# An antibody Fv against a helix and loop of a Sphingobium putative quinol monooxygenase

This site poses a mixed chemical problem. A helical stretch of the target shows mostly small or nonpolar side chains, with few groups to hydrogen bond to, while the loop beside it carries a flexible, charged arginine. A binder has to fit both surfaces at once.

The target is a putative quinol monooxygenase from Sphingobium, possibly just one domain of it: MIARHYIIHARQGEEKSVKAGLVELVELARSTPGCRGIDLLHDLDNGCRFFFLETWESVEAHKSAVNPDASALLARLIPLFDGRPEAAYCGKVSTA

The starting design is an antibody Fv: VH: EVQLVQSGAEVKKPGESLKISCKASGYSVAKDFIGWVRQMPGKGLEWMGIIYFYGSFTRYSPSFQGQVTISADKSISTAYLQWSSLKASDTAMYYCARIDLLSFVLDYWGQGTLVTVSS VL: DIQMTQSPSSLSASVGDRVTITCQASQDIKKWLNWYQQKPGKAPKLLIYDAAKLMTGVPSRFSGSGSGTDFTLTISSLQPEDIATYYCQQDTFTDNYTFGQGTKVEIK

Computed backbone of the complex, before any changes:
Amino acid sequence: MIARHYIIHARQGEEKSVKAGLVELVELARSTPGCRGIDLLHDLDNGCRFFFLETWESVEAHKSAVNPDASALLARLIPLFDGRPEAAYCGKVSTA
Amino acid sequence: EVQLVQSGAEVKKPGESLKISCKASGYSVAKDFIGWVRQMPGKGLEWMGIIYFYGSFTRYSPSFQGQVTISADKSISTAYLQWSSLKASDTAMYYCARIDLLSFVLDYWGQGTLVTVSS
Amino acid sequence: DIQMTQSPSSLSASVGDRVTITCQASQDIKKWLNWYQQKPGKAPKLLIYDAAKLMTGVPSRFSGSGSGTDFTLTISSLQPEDIATYYCQQDTFTDNYTFGQGTKVEIK
Repeated sequence: MIARHYIIHARQGEEKSVKAGLVELVELARSTPGCRGIDLLHDLDNGCRFFFLETWESVEAHKSAVNPDASALLARLIPLFDGRPEAAYCGKVSTA
Repeated sequence: EVQLVQSGAEVKKPGESLKISCKASGYSVAKDFIGWVRQMPGKGLEWMGIIYFYGSFTRYSPSFQGQVTISADKSISTAYLQWSSLKASDTAMYYCARIDLLSFVLDYWGQGTLVTVSS
Repeated sequence: DIQMTQSPSSLSASVGDRVTITCQASQDIKKWLNWYQQKPGKAPKLLIYDAAKLMTGVPSRFSGSGSGTDFTLTISSLQPEDIATYYCQQDTFTDNYTFGQGTKVEIK
């Protein structure tokens, strides 16, 4: 099991639209084969910043995943972002 | 292997219509955009716009809005660039390029389609 | 649109010389800058993405640096096969993509 982390910044004034769109994206994407869960977090100190935290069976499962409805929604949201999402594949190191 | 194969060179007259193509293969186009880039003879690269195969998302550079139509047929993994009425100033090399949905770079380019518009 | 300004427009250098090309964005684009090489008659080829990351297969004599508005492409030791026009390009996706005007590199 691995995590796919995204850090997403909404353009100033688009925070509400991005939040609503990302909530919808969670619903569309969570059923993708190989996806084990998605957490959407909103930065309490920066209203434009969101964390989209996915859990996947493997890196290969994420790379090979196909979900046209989720991809189409993401394509419509990207113009509302302030730059590109930062992303990483992460392995768990420790749990407290 | 990712490949973008463009339609062949075109010689046209002002006022004629034209539709050129870019066929994607070797990957699933569901995760990508296709972008179009113009290069006029002896000039630099100019961004024209993008399309997402599986959605209605199309975005044009302001300089090209209303001047061209970008479209796609997802069933054959093909994007199109078309003019309803060509001008001599449309003489250029036209490239398609893949834009990965999450990286946004133009990592694979077609070979180009030379369009010549002259009386 | 975000304007990208390259300097110089052209240059001529000897084999083995260090070559530096600069690119300036009209606003902060963080590290979202790419460099392309275009040889005559060929499609552009991506060399460097995210300001400093080399594409697979790009020789290590190529390097990129910078963030914000000021960026640099460096060729540490110019080779004959590096004759090309080089373009910077921003990909912030908050506006359309834009390219610099290009820098033509020649061997003297």

All structures and outcomes here are computed predictions, and none comes from an experiment. Numbering runs sequentially along each chain rather than following an antibody scheme. Binder residues are labelled VH or VL, and unlabelled residues belong to the target.

At the start, VH F33, VH Y52, VH F57 and VH L101 cover the helical face from S71 to P79, and VH K31 hydrogen bonds to the backbone of K63 and A65. In the loop, R84 lies against VH F104 and VL W32 and forms salt bridges with VL D50 and VL D91. Each round applies one or more swaps to the best design so far and is compared with that design.

## CDR-H3 and the helical face

Round 1 makes the swap VH F104Q, and the design ranks about the same. The CDR-H3 phenylalanine spans I78, R84 and P85, whereas glutamine keeps only R84. VL D91 and VL T94 also lose some packing. The aromatic ring appears dispensable here, but the starting design stays.

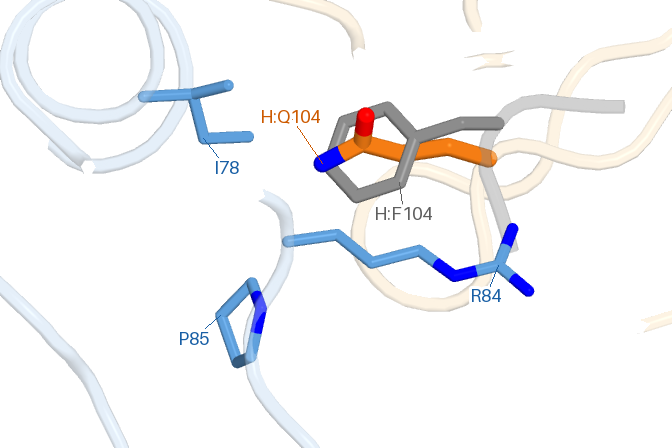
VH F104Q is shown with I78, R84 and P85, with the old side chain in gray, the new one in orange and target residues in blue. Dashes in these pictures mark polar contacts in a single prediction; a bond that most other predictions lack is treated as absent in the text.

Round 2 combines VH Y52F, VH Y54R and VL D91V, and ranks worse. These swaps remove a hydroxyl over S71, A72 and A75, add a positive charge near P68, and replace a salt bridge partner of R84 with a nonpolar group. The resulting complex cannot be modelled reliably, so there are no new contacts to identify the cause. All are dropped.

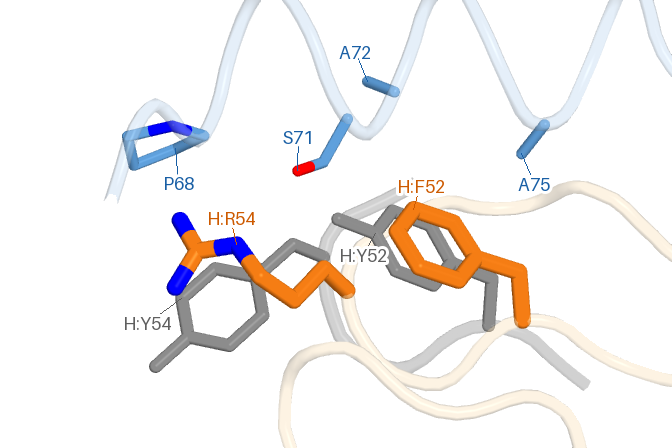
VH Y52F and VH Y54R are shown with P68, S71, A72 and A75.

With VH Y52H alone, round 3 ranks level with the starting design and is not kept. The smaller CDR-H2 ring holds S71 but loses A72 and A75. Elsewhere, VH L102 gains P85, VL T94 trades D82 for P79, and VL D91 packs less against R84. The gains and losses may simply cancel.

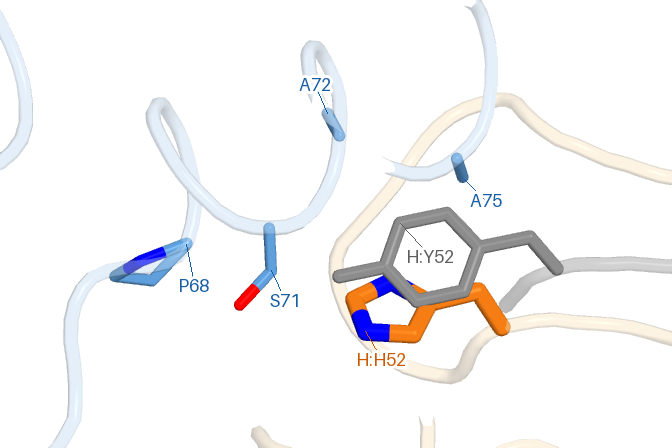
VH Y52H is shown with P68, S71, A72 and A75.

## Around the R84 loop

Round 4 pairs VH D32Y with VL D91N and ranks better, so both carry forward. Neither side chain at VH 32 contacts the target consistently. In CDR-L3, VL N91 gives up the salt bridge and only grazes R84, while VL F93 gains G83. The contacts do not explain the improvement well. Removing acidic groups, or supporting CDR-H1 with a tyrosine, could contribute, but the swaps are not tested separately.

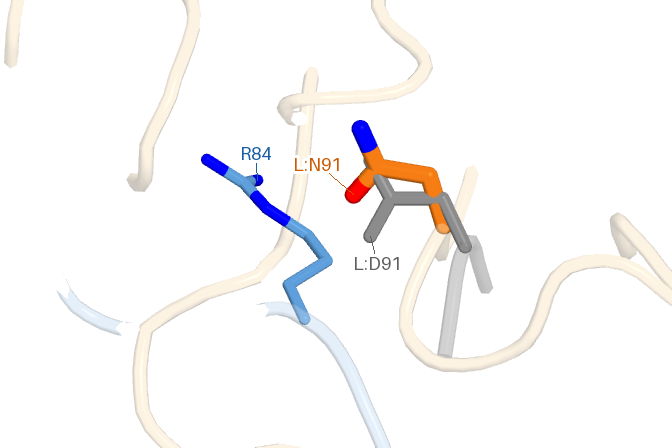
VL D91N is shown with R84.

Round 5 tries VH F57L, VH F104T and VL F93L, with no real change in rank. VH L57 keeps A75 but meets R76 instead of P79. VH T104 loses I78 and only brushes R84, and VL L93 keeps G83 but loses D82. These aromatic rings can apparently be given up together at little net cost, though the swaps are not retained.

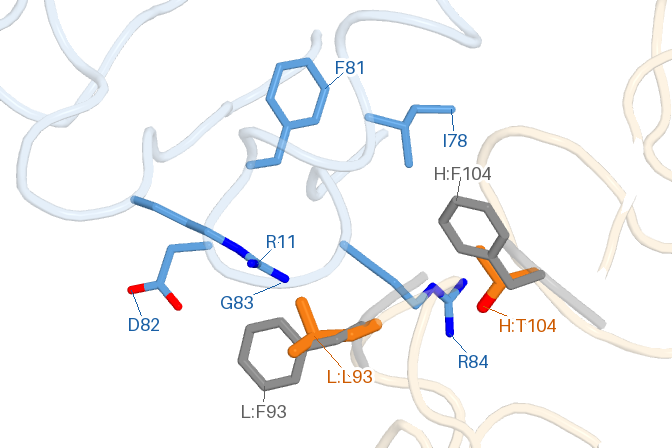
VL F93L and VH F104T are shown with R11, I78, F81, D82, G83 and R84.

VH S103T, in round 6, leaves the ranking about where it is. The backbone hydrogen bond to R84 survives, and threonine, with its extra methyl, also rests against that residue. Meanwhile VH F57 loses P79 and VL F93 loses G83, which may offset the added contact. Serine stays.

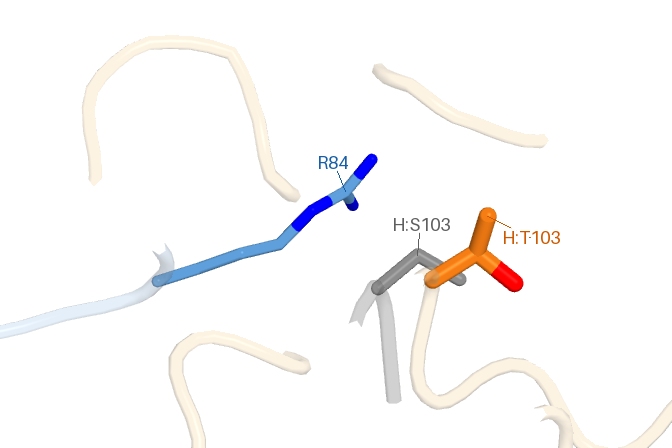
VH S103T is shown with R84.

## The CDR-H1 and CDR-L3 edges

Round 7 introduces VH S28F and VL N91Y and ranks much the same. Where serine only skims V66, phenylalanine lies against S64 and V66. VL Y91 makes fuller contact with R84 than asparagine does, and VH L101 gains L74. Covering more surface is evidently not enough here, and neither swap is kept.

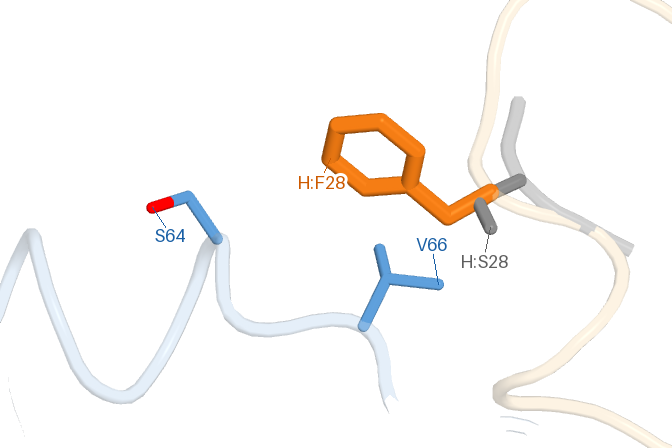
VH S28F is shown with S64 and V66.

In round 8, VH A30V with VH S103T also ranks about even and is set aside. The CDR-H1 alanine sits against P68, but the bulkier valine loses that contact and just reaches S71. VH T103 touches R84, this time without the backbone hydrogen bond, and VH L101 loses S71. The interface seems to absorb these small shifts.

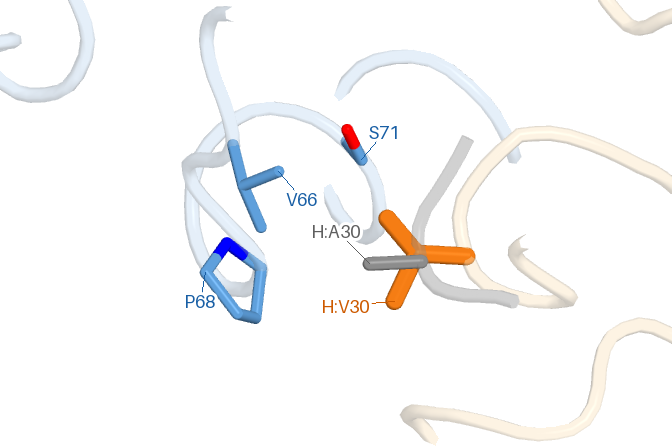
VH A30V is shown with V66, P68 and S71.

Round 9 makes VL F93G, and the rank hardly moves. Glycine has no side chain to replace the ring's contacts with D82 and G83, so this single swap suggests that those contacts contribute little. The round 4 design remains the best design so far.

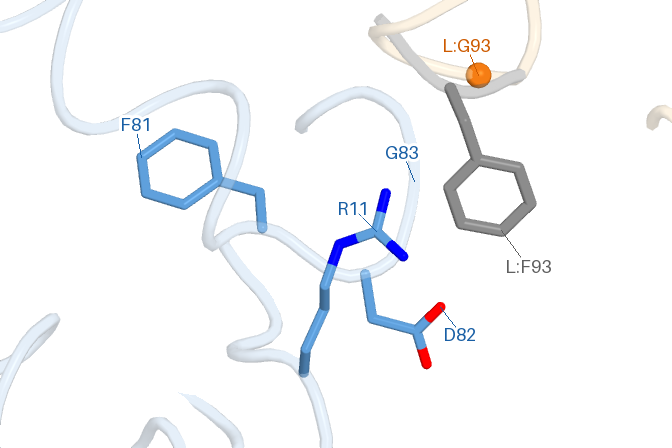
VL F93G is shown with R11, F81, D82 and G83.

## CDR-H2 and its neighbours along the helix

Round 10 repeats VH Y52H, which now ranks better and carries forward. Histidine gives up the tyrosine's contact with S71 but keeps A72 and A75, the reverse of round 3. A compact ring may suit the flat alanine patch when it settles there. The only sequence differences from round 3 are VH D32Y and VL D91N, so the benefit seems to depend on the background.

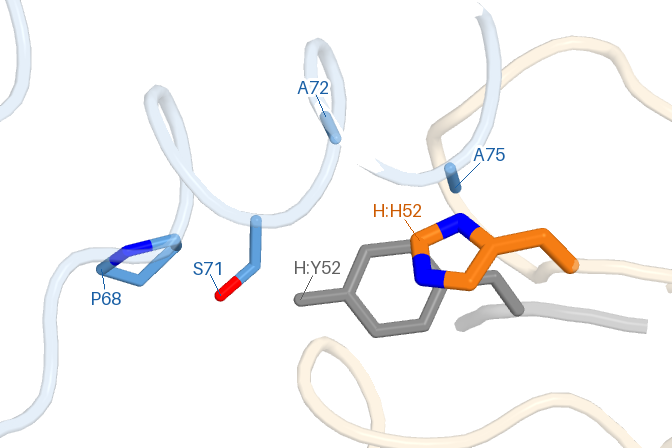
VH Y52H is shown with P68, S71, A72 and A75.

The round 11 swaps, VH F33L, VH G55L and VL W32F, rank far worse and are discarded. Beforehand, VH F33 rests on A75, VH G55 sits just within reach of A72 and R76, and VL W32 lies against R84. Afterwards, the prediction gives no dependable binding arrangement. Leucine in place of glycine could crowd the helix or strain CDR-H2, but the changes to the aromatic residues could also be responsible.

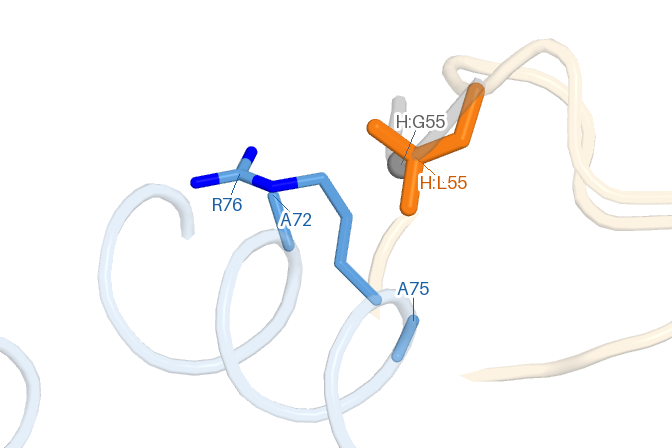
VH G55L is shown with A72, A75 and R76.

Round 12 brings VH F57W, VL W32Y and VL A52S, and the design ranks better. VH W57 keeps P79, adds I78 and hydrogen bonds to the backbone of A75. Tryptophan offers both a broad nonpolar face and an NH donor, a useful pairing where target side chains have few polar groups. VL Y32 preserves the R84 contact, and VL 52 stays off the interface. The tryptophan is the most plausible contributor, though it is not isolated, and all three swaps carry forward.

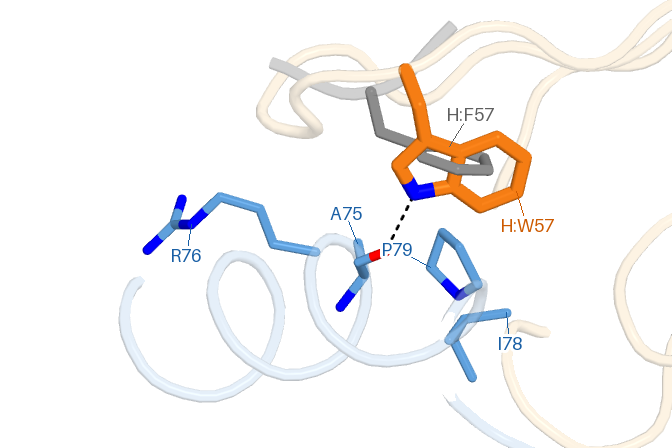
VH F57W is shown with A75, R76, I78 and P79.

Round 13 applies VH A30V, VH W57F and VL D95S, and ranks far worse. VH F57 holds only P79, losing I78 and the hydrogen bond. VH V30 touches P68 and S71, while VL 95 makes no lasting target contact in either form. VH F33 gains A75, but VH Y54 loses A72 and VH L101 loses L74 and A75. Since VH A30V is tolerated in round 8, suspicion falls on the lost tryptophan, although an indirect effect of VL D95S remains possible. The round 12 design stands.

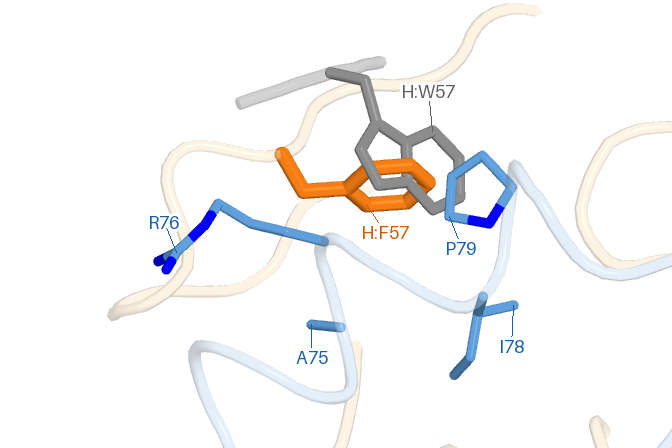
VH W57F is shown with A75, R76, I78 and P79.

VH S56R, VL D50E and VL F93L together rank better in round 14 and are kept. VH R56 lies against R76, which serine scarcely reaches. Arginines can stack, but their like charges make this an uncertain benefit. VL E50 loses the salt bridge to R84, and VL L93 loses G83. Elsewhere, VL N91 gains a backbone hydrogen bond with R84 and VH F104 gains P85, while VH L102 loses L74 and P85. A better fit around the loop may explain the result, but no single swap can be credited.

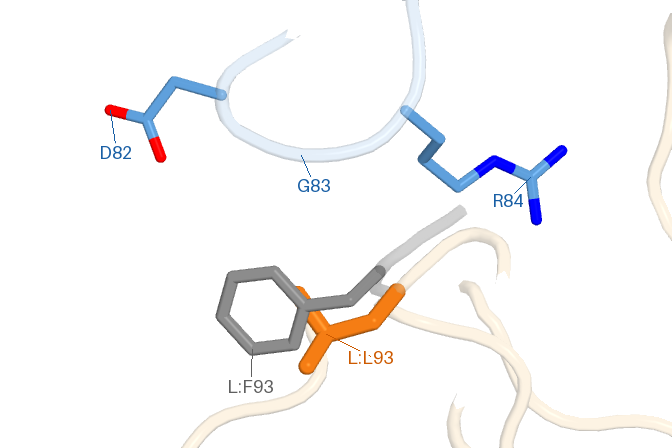
VL F93L is shown with D82, G83 and R84.

Round 15 makes VH F33W alone and ranks far worse, so it is dropped. Tryptophan keeps I78 and adds A75, VH H52 gains A72, and VL E50 forms a salt bridge with R84. However, VH W57 shifts from I78 to R76, and VH R56 loses R76. The larger ring may displace CDR-H2 from a better position, though the contacts do not fully account for so large a drop.

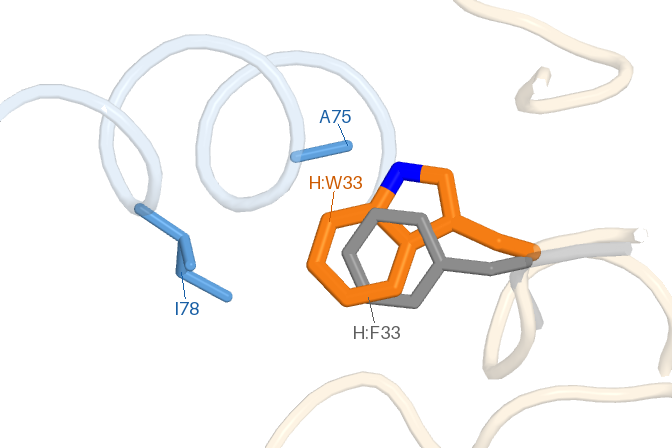
VH F33W is shown with A75 and I78.

## What this target wants

The best design overall comes from round 14. It ranks far better than the start, and its interface is predicted with confidence. It carries D32Y, Y52H, S56R and F57W in VH, and W32Y, D50E, A52S, D91N and F93L in VL.

Its sequence is: VH: EVQLVQSGAEVKKPGESLKISCKASGYSVAKYFIGWVRQMPGKGLEWMGIIHFYGRWTRYSPSFQGQVTISADKSISTAYLQWSSLKASDTAMYYCARIDLLSFVLDYWGQGTLVTVSS VL: DIQMTQSPSSLSASVGDRVTITCQASQDIKKYLNWYQQKPGKAPKLLIYEASKLMTGVPSRFSGSGSGTDFTLTISSLQPEDIATYYCQQNTLTDNYTFGQGTKVEIK

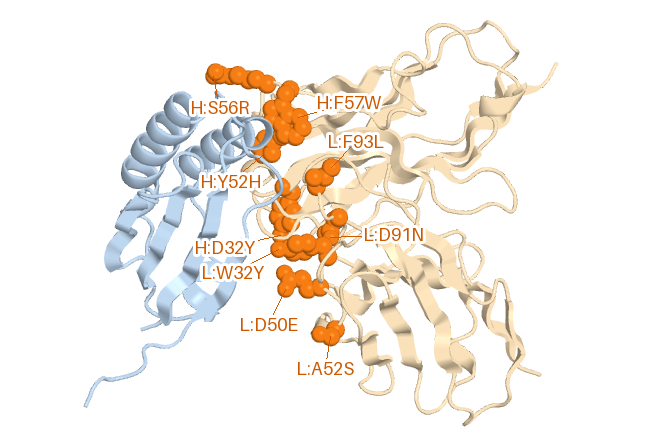
The whole final complex is shown with the target in pale blue, the binder in pale orange and side chains that differ from the start as orange spheres.

On the helix, the predictions favor closely fitted rings: histidine at VH 52 over A75, phenylalanine at VH 33 against I78, and tryptophan at VH 57 covering I78 and P79 while hydrogen bonding to the A75 backbone. The nonpolar VH L101 spans S71, L74 and A75. At the margins, VH K31 hydrogen bonds to the backbone of K63 and A65, and VL K30 forms a salt bridge with E86, although neither lysine is varied.

Around R84, the favored design uses aromatic contact from VL Y32 and VH F104, with hydrogen bonds from VL N91 and the VH S103 backbone. A salt bridge to R84 does not appear necessary. VH 104 tolerates smaller polar residues in earlier backgrounds, and VL 93 seems to need no ring.

The predictions argue most directly against enlarging VH F33 to tryptophan. With less certainty, because those swaps come in groups, they also discourage giving up VH W57 or putting a bulky residue at VH G55. Extra contact alone is a poor guide on this target, and a swap that is neutral in one background can be worth retesting in another.